The target is endoribonuclease YbeY from Betaproteobacteria.

Target sequence: MSSNSKLLIDIQTASPAIEAALKKIASSALIKKWIKAATPLSGLLTLRFVNSTEGKKLNAAFRKKHYATNVLTFPYEHSKSALSADIIFCLPVIRKEAKEQGKTVKAHLAHLIVHGCLHAQGFDHEHEKETKKMEKLEVALLKKLGFTDPYLTTQ

Starting binder sequence: ETLREVIRNGAEYMLRYLREARAGGATPDEIRMGKMYAYLLYELVRDEIRSSDLSEAEKREELRKLRAMYDVGVKNLEALFDFADRVREAFQ

A model of the two together, with the target as the first chain:
């Protein structure tokens, strides 16, 4: 009776080059495992992996979205039986961030996927209290998946 | 740049994108992008309502109306046009 037994996951890549790069980081099966761990709802999640040009177009159109060319989340619906969201990942930015932060690309990607899935479910980090609550949940989920705390690796 | 100006500019950008997409055949990816723009625009308008001087009761009513308009607006290409156009008119 798992709450995520009917979660449909659609993984898209913008090009064969992005697909090849993603496969070097994690298999589709592994990515789906991360998504299901973070997403106990039923519905449809579409994860689209893109290059920097596509990610910049989305941010530039609205100016207010200066953050996170790494991940953009579009939660259309997040009731228990009707989750609907798109999550856009800019793979070149994610790789650059992992290098800068001294993390493996796999660990960084896993964190951002968990993060995007929580946003898809309506979690918010606009205020410090909500941010800390979301971060604690992320850390707990990542630990279950075999990853260290992403917020403590910077010492 | 005020939040109202950002909303107006976003609505105009979305309308221009949708016109170009329709002229090119409105592929599934283009319709998906239109839905992403609609959500971004919805989010901006929601933030404007939340930050306004309206009473709490008025905010709840405006947020309810906004959500209903958005839910209709993301159903198809023509609905996306209607949503963006309504936002543009409201924030002219």
């Amino acid at each position: 009776m798992s709450s995520n037994s009917k979660l449909l996951i659609d993984i898209q890549t913008a090009s064969p080059a992005i697909e090849a790069a993603l496969k070097k980081i994690a298999s589709s099966a592994l990515i789906k495992k991360w998504i299901k761990a973070a997403t106990p709802l039923s519905g449809l999640l579409t994860l689209r992996f893109v290059n920097s040009t596509e990610g910049k177009k989305l941010n530039a159109a609205f100016r207010k979205k200066h953050y996170a060319t790494n991940v953009l989340t579009f939660p259309y619906e997040h009731s228990k039986s009707a989750l609907s969201a798109d999550i856009i990942f800019c793979l070149p930015v994610i790789r650059k961030e992992a290098k800068e932060q001294g993390k493996t690309v796999k660990a960084h990607l896993a964190h951002l996927i968990v993060h995007g899935c929580l946003h898809a479910q309506g979690f918010d980090h606009e205020h410090e209290k909500e941010t800390k609550k979301m971060e604690k949940l992320e850390v707990a989920l990542l630990k279950k998946l075999g990853f260290t705390d992403p917020y403590l690796t910077t010492q | 740049e005020t939040l109202r100006e950002v909303i107006r500019n976003g609505a105009e950008y979305m309308l221009r994108y949708l016109r170009e997409a329709r002229a090119g055949g409105a592929t599934p990816d283009e319709i998906r992008m239109g839905k992403m723009y609609a959500y971004l625009l919805y989010e901006l308008v929601r933030d404007e309502i939340r930050s306004s001087d309206l009473s709490e009761a008025e905010k709840r009513e405006e947020l309810r109306k906004l959500r209903a308009m958005y839910d209709v607006g993301v159903k198809n290409l023509e609905a996306l046009f209607d949503f963006a156009d309504r936002v543009r008119e409201a924030f002219q």

All structures and binding outcomes here are computed predictions, and none has been measured.

## Trial 1: Met36 to Glu

Swapping binder Met36 to Glu leaves the design no more or less sticky toward the target in the prediction. On helix 2, methionine rests against target Phe74, Asp86 and Ile88. Glutamate still reaches Phe74 and Ile88 and forms a salt bridge with target Arg48, but repulsion from nearby Asp86 may cancel that gain. The starting design remains the template, the best design so far and the basis for the next swap.

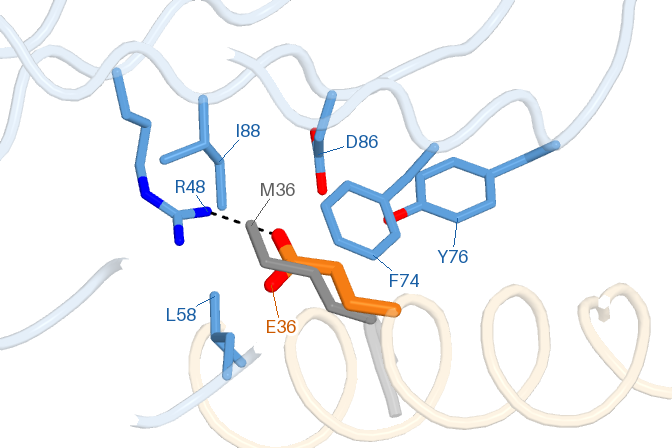
Binder Met36 (gray) to Glu (orange), with target residues including Arg48, Phe74, Asp86 and Ile88 in blue. Throughout, dashed lines are the polar contacts of just the one model drawn; the description keeps to bonds found in a majority of the models.

## Trial 2: Glu43 to Gln

Glu43 to Gln yields a binder predicted to grip the target more firmly than the template does. Neither side chain makes a lasting target contact from this helix 2 position. Elsewhere, binder Tyr70 gains a hydrogen bond to the backbone of target Pro75, and binder Val74 settles against target Tyr76, so removing the charge may help indirectly. The swap is kept.

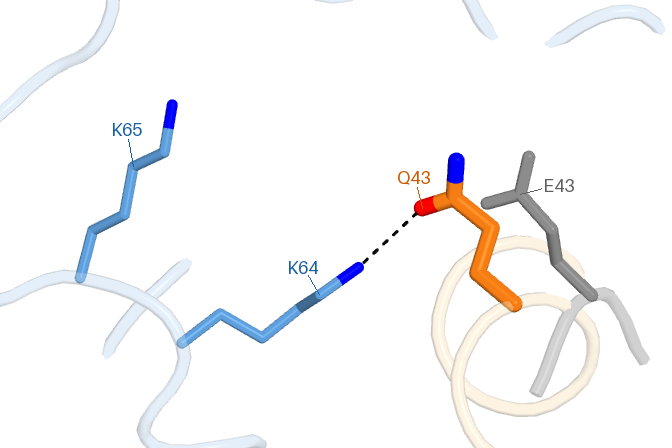
Binder Glu43 to Gln, with target Lys64 and Lys65.

## Trial 3: Asp71 to Lys

Relative to the template, Asp71 to Lys is predicted to favor complex formation. The aspartate on binder helix 3 only grazes target Tyr76. Lysine is longer and positively charged, and its new salt bridge with target Glu77 probably accounts for the gain. Lys71 joins the template.

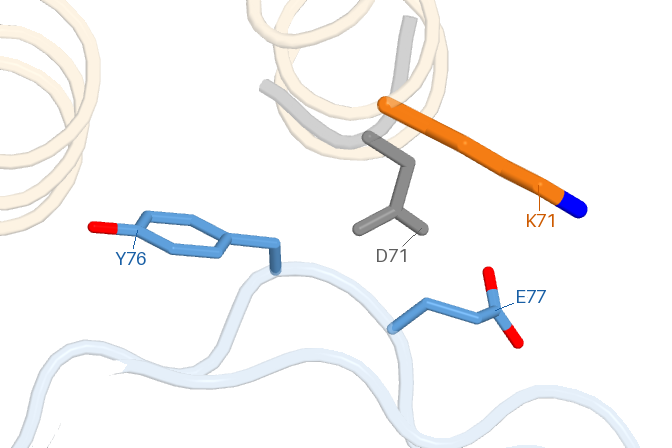
Binder Asp71 to Lys, with target Tyr76 and Glu77.

## Trial 4: Val6 to Arg

Val6 to Arg gives a tighter binder in the computed comparison. From helix 1, the short valine hardly reaches target Phe62, whereas arginine hydrogen bonds to that residue's backbone. A long hydrogen bond donor seems well suited to spanning the gap to this target loop. Arg6 is carried forward.

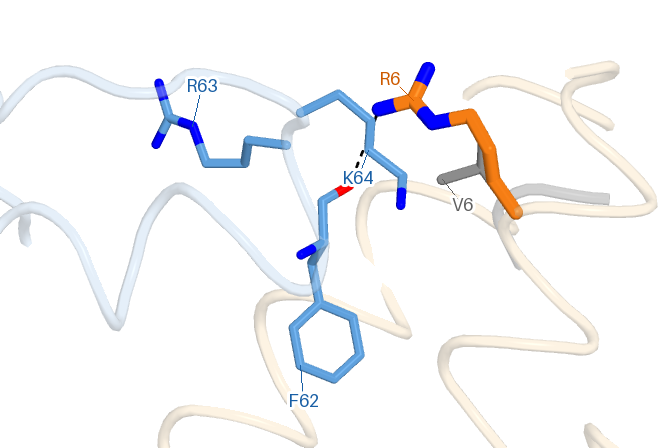
Binder Val6 to Arg, with target Phe62, Arg63 and Lys64.

## Trial 5: Leu44 to Lys

As modelled, Leu44 to Lys renders the binder less sticky toward the target. Both side chains lie against target Phe62, and lysine adds a hydrogen bond to its backbone, but binder Arg6 loses its own bond there. The swap may simply trade one bond for another while placing a charge beside a hydrophobic ring. The template keeps Leu44.

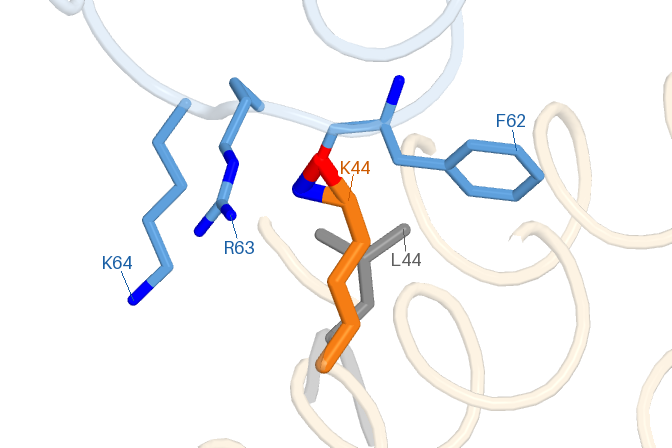
Binder Leu44 to Lys, with target Phe62, Arg63 and Lys64.

## Trial 6: Met36 to Ile

Met36 to Ile yields a binder expected to grip far less firmly than the template. No reliable bound arrangement emerges, so isoleucine's contacts are unknown. Although hydrophobic, it is shorter than methionine and branches next to the backbone, which may keep it from fitting against target Phe74, Asp86 and Ile88. Met36 stays.

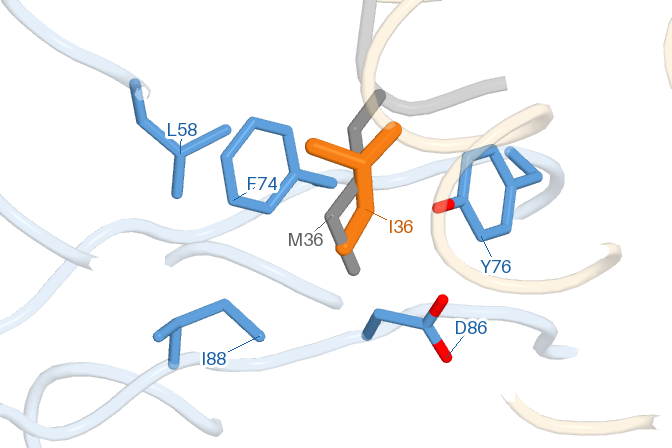
Binder Met36 to Ile, with target Leu58, Phe74, Tyr76, Asp86 and Ile88.

## Trial 7: Tyr13 to Phe

Tyr13 to Phe seems to leave predicted complex formation unaffected. Either ring on binder helix 1 lies against target Ala61 and Phe62, suggesting that the tyrosine hydroxyl contributes little. The template is unchanged.

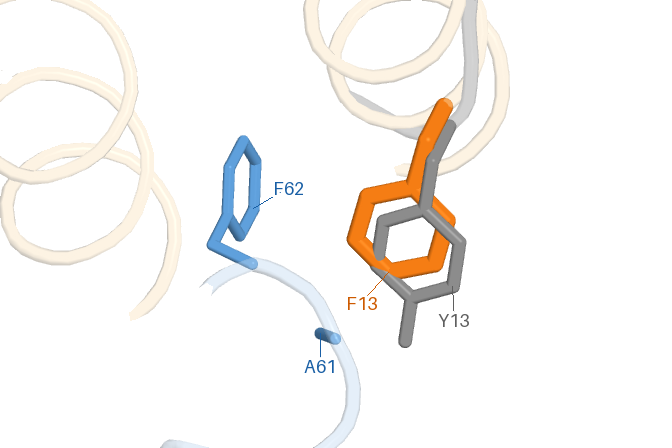
Binder Tyr13 to Phe, with target Ala61 and Phe62.

## Trial 8: Val74 to Ala

Val74 to Ala, applied to the template, is predicted to yield a much looser binder. Valine on helix 3 presses against target Tyr76, while alanine holds no stable contact. Binder Tyr70 also loses its hydrogen bond to the backbone of target Pro75. Valine's nonpolar bulk probably helps seat this helix on the target strand, and the swap is dropped.

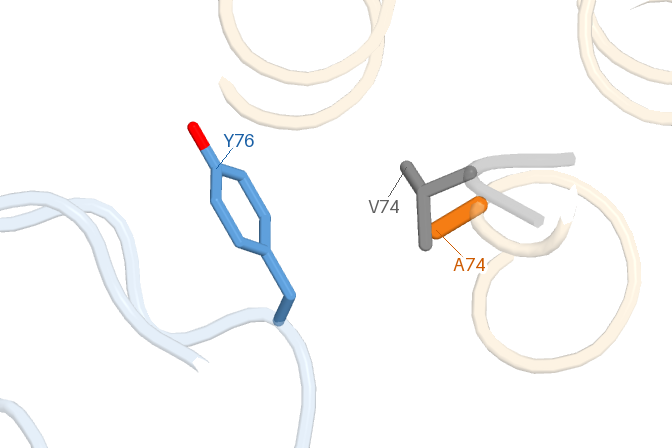
Binder Val74 to Ala, with target Tyr76.

## Trial 9: Met36 to Ala

In the prediction, Met36 to Ala renders the binder far less sticky, and its placement on the target is uncertain. A lone methyl group presumably cannot reach target Phe74 and Ile88 as methionine does. Since glutamate is tolerated in the starting design and isoleucine is costly in this template, reach and shape appear to matter more than hydrophobicity alone. Met36 is retained.

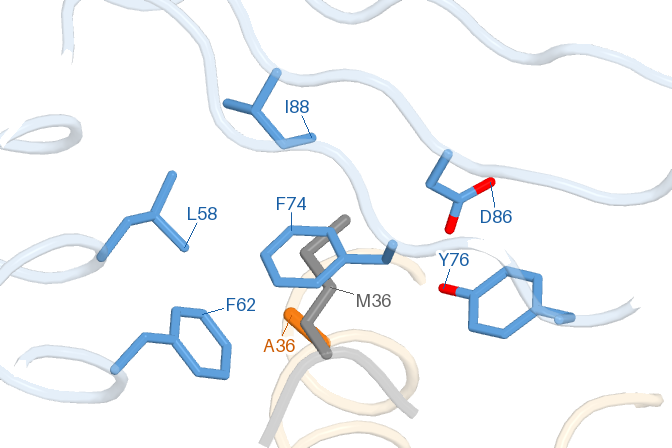
Binder Met36 to Ala, with target residues including Phe74, Asp86 and Ile88.

## Trial 10: Tyr37 to Met

Tyr37 to Met yields a binder computed to grip about as firmly as the template. Methionine takes over the contact with target Phe62, and binder Leu40 now touches target Leu58. However, binder Arg6 loses its hydrogen bond to the Phe62 backbone, and binder Met36 loses contact with target Asp86. These shifts may roughly balance, and Tyr37 stays.

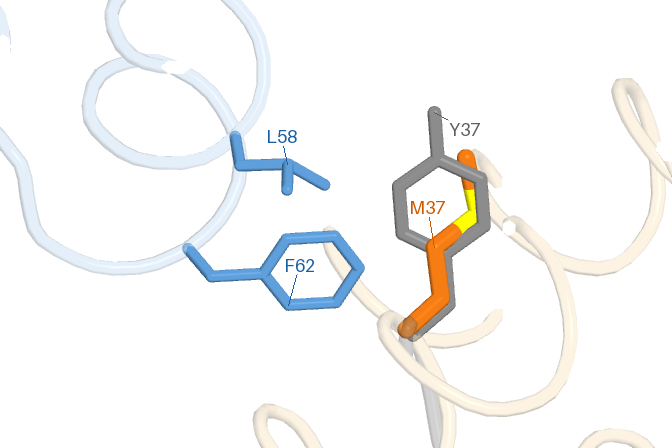
Binder Tyr37 to Met, with target Leu58 and Phe62.

## Trial 11: Arg32 to Val

Relative to the template, Arg32 to Val is predicted to strongly disfavor complex formation. Arginine on binder helix 2 lies along target Asp86 and forms a salt bridge with it. The valine variant gives no trustworthy model of the complex, but losing both length and positive charge is a plausible cause. The swap is discarded.

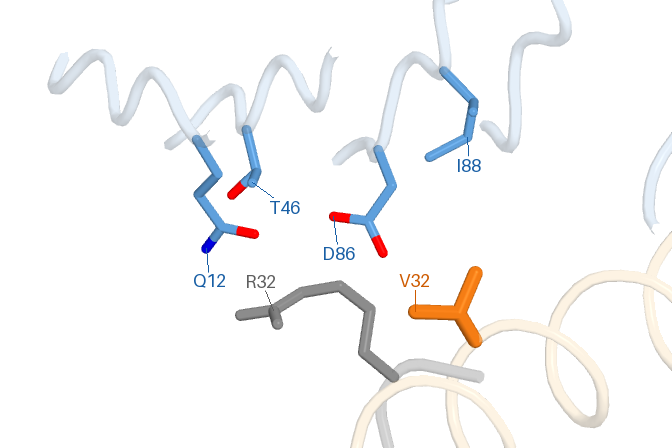
Binder Arg32 to Val, with target Gln12, Thr46, Asp86 and Ile88.

## Trial 12: Tyr70 to Phe

Tyr70 to Phe is expected to yield a tighter binder. Tyrosine on helix 3 hydrogen bonds to the backbone of target Pro75, whereas phenylalanine, lacking the hydroxyl, rests against target Tyr76. Contact between the rings may be worth more here than a hydrogen bond that has to compete with water. Phe70 enters the template.

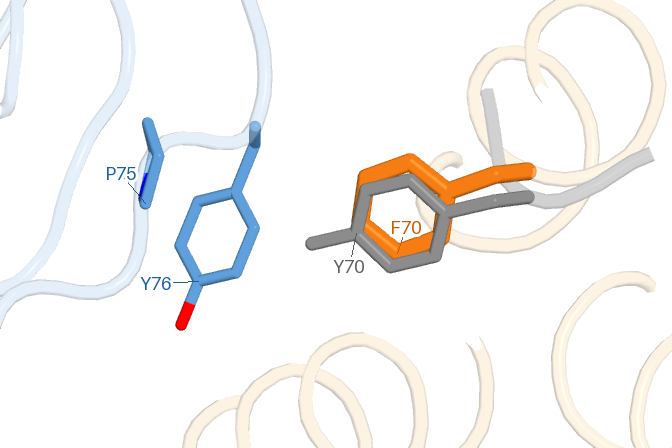
Binder Tyr70 to Phe, with target Pro75 and Tyr76.

## Trial 13: Tyr13 to Thr

As computed, Tyr13 to Thr leaves the binder about as sticky as the template. Tyrosine covers target Ala61 and Phe62, while threonine only brushes Ala61. Binder Tyr37 picks up a contact with Ala61, which may compensate for the missing ring. The template keeps Tyr13.

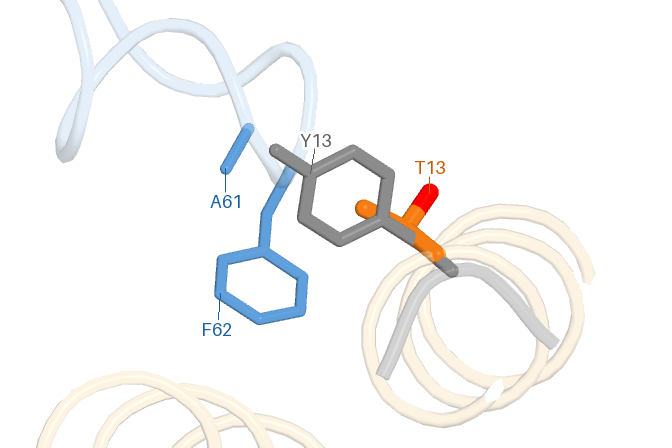
Binder Tyr13 to Thr, with target Ala61 and Phe62.

## Trial 14: Tyr39 to Ile

Tyr39 to Ile yields a binder with a far weaker predicted grip than the template. The ring on helix 2 sits against target Phe74 and Pro75, and with isoleucine the binder cannot be placed reliably. A compact, branched side chain probably cannot replace a broad, flat one over this strand. Tyr39 stays.

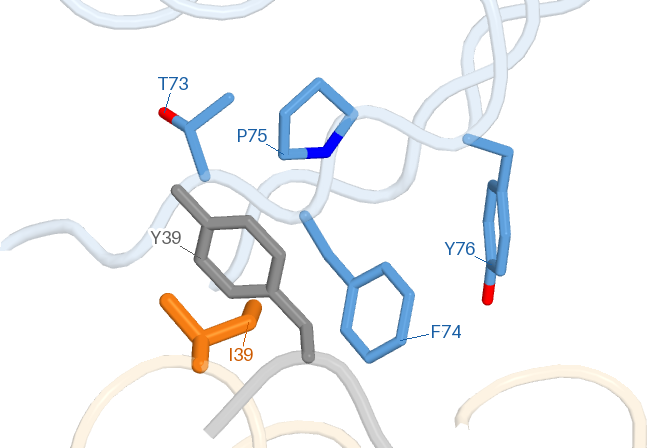
Binder Tyr39 to Ile, with target Thr73, Phe74, Pro75 and Tyr76.

## Trial 15: Leu40 to Met

Leu40 to Met is predicted to leave complex formation essentially unaffected. On binder helix 2, methionine preserves leucine's contacts with target Phe62 and Phe74 and also reaches target Leu58. The contacts do not explain why that addition brings no gain. Leu40 is retained.

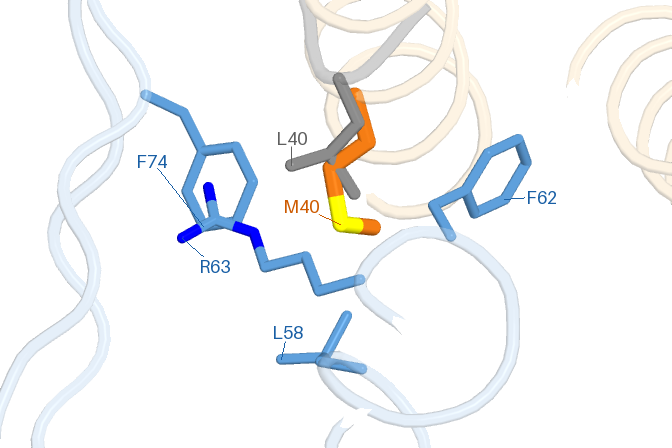
Binder Leu40 to Met, with target Leu58, Phe62, Arg63 and Phe74.

## Trial 16: Arg32 to Glu

Arg32 to Glu gives a looser binder in the prediction. Glutamate still lies against target Asp86, but neighboring negative charges replace the salt bridge. The penalty is smaller than with valine, suggesting that a longer side chain preserves useful packing even when its charge is unfavorable. The template keeps Arg32.

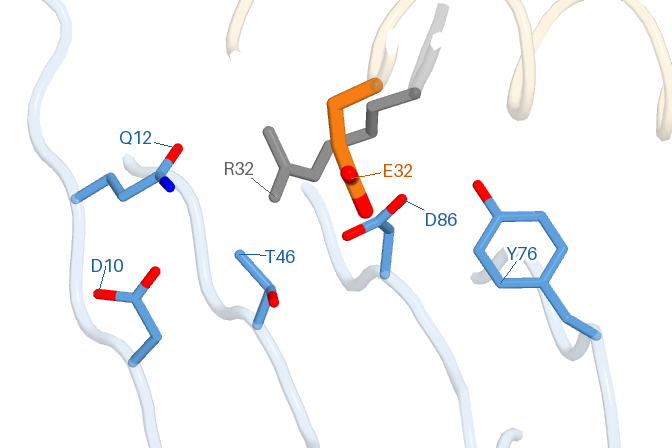
Binder Arg32 to Glu, with target residues including Asp10, Gln12 and Asp86.

## The best design

The best design combines Val6 to Arg, Glu43 to Gln, Tyr70 to Phe and Asp71 to Lys. It is predicted to bind far better than the starting design, with a confidently modelled interface.

Final binder sequence: ETLRERIRNGAEYMLRYLREARAGGATPDEIRMGKMYAYLLYQLVRDEIRSSDLSEAEKREELRKLRAMFKVGVKNLEALFDFADRVREAFQ

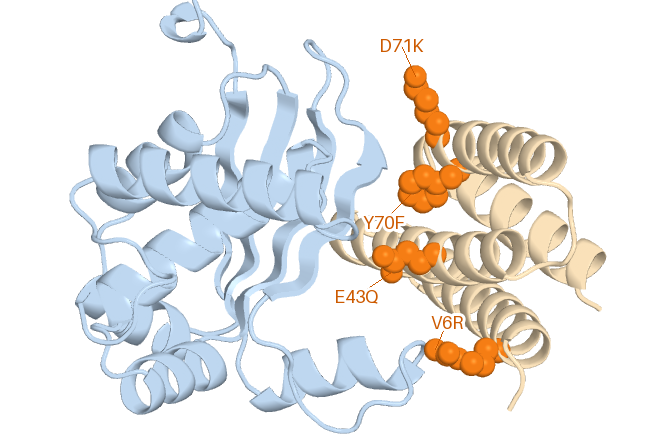
The final complex, with the target pale blue, the binder pale orange and side chains that differ from the start as orange spheres.

## What this target wants from a binder

The predictions favor an interface built on binder helix 2. Position 32 needs a long, positive side chain facing target Asp86. Position 36 needs a long, flexible one that reaches target Phe74 and Ile88, and position 39 prefers tyrosine's ring over target Phe74 and Pro75. Neutral glutamine is favored over glutamate at 43, apparently indirectly.

On binder helix 3, the predictions favor nonpolar Phe70 and Val74 against target Tyr76, with Lys71 pairing with target Glu77. On helix 1, they favor Arg6 reaching the backbone of target Phe62. Binder positions 13, 37 and 40 tolerate the swaps tried.

The changes to avoid in the binder, by these predictions, are valine or a negative charge at 32, alanine at 36 or 74, branched isoleucine at 36 or 39, and lysine in place of nonpolar Leu44.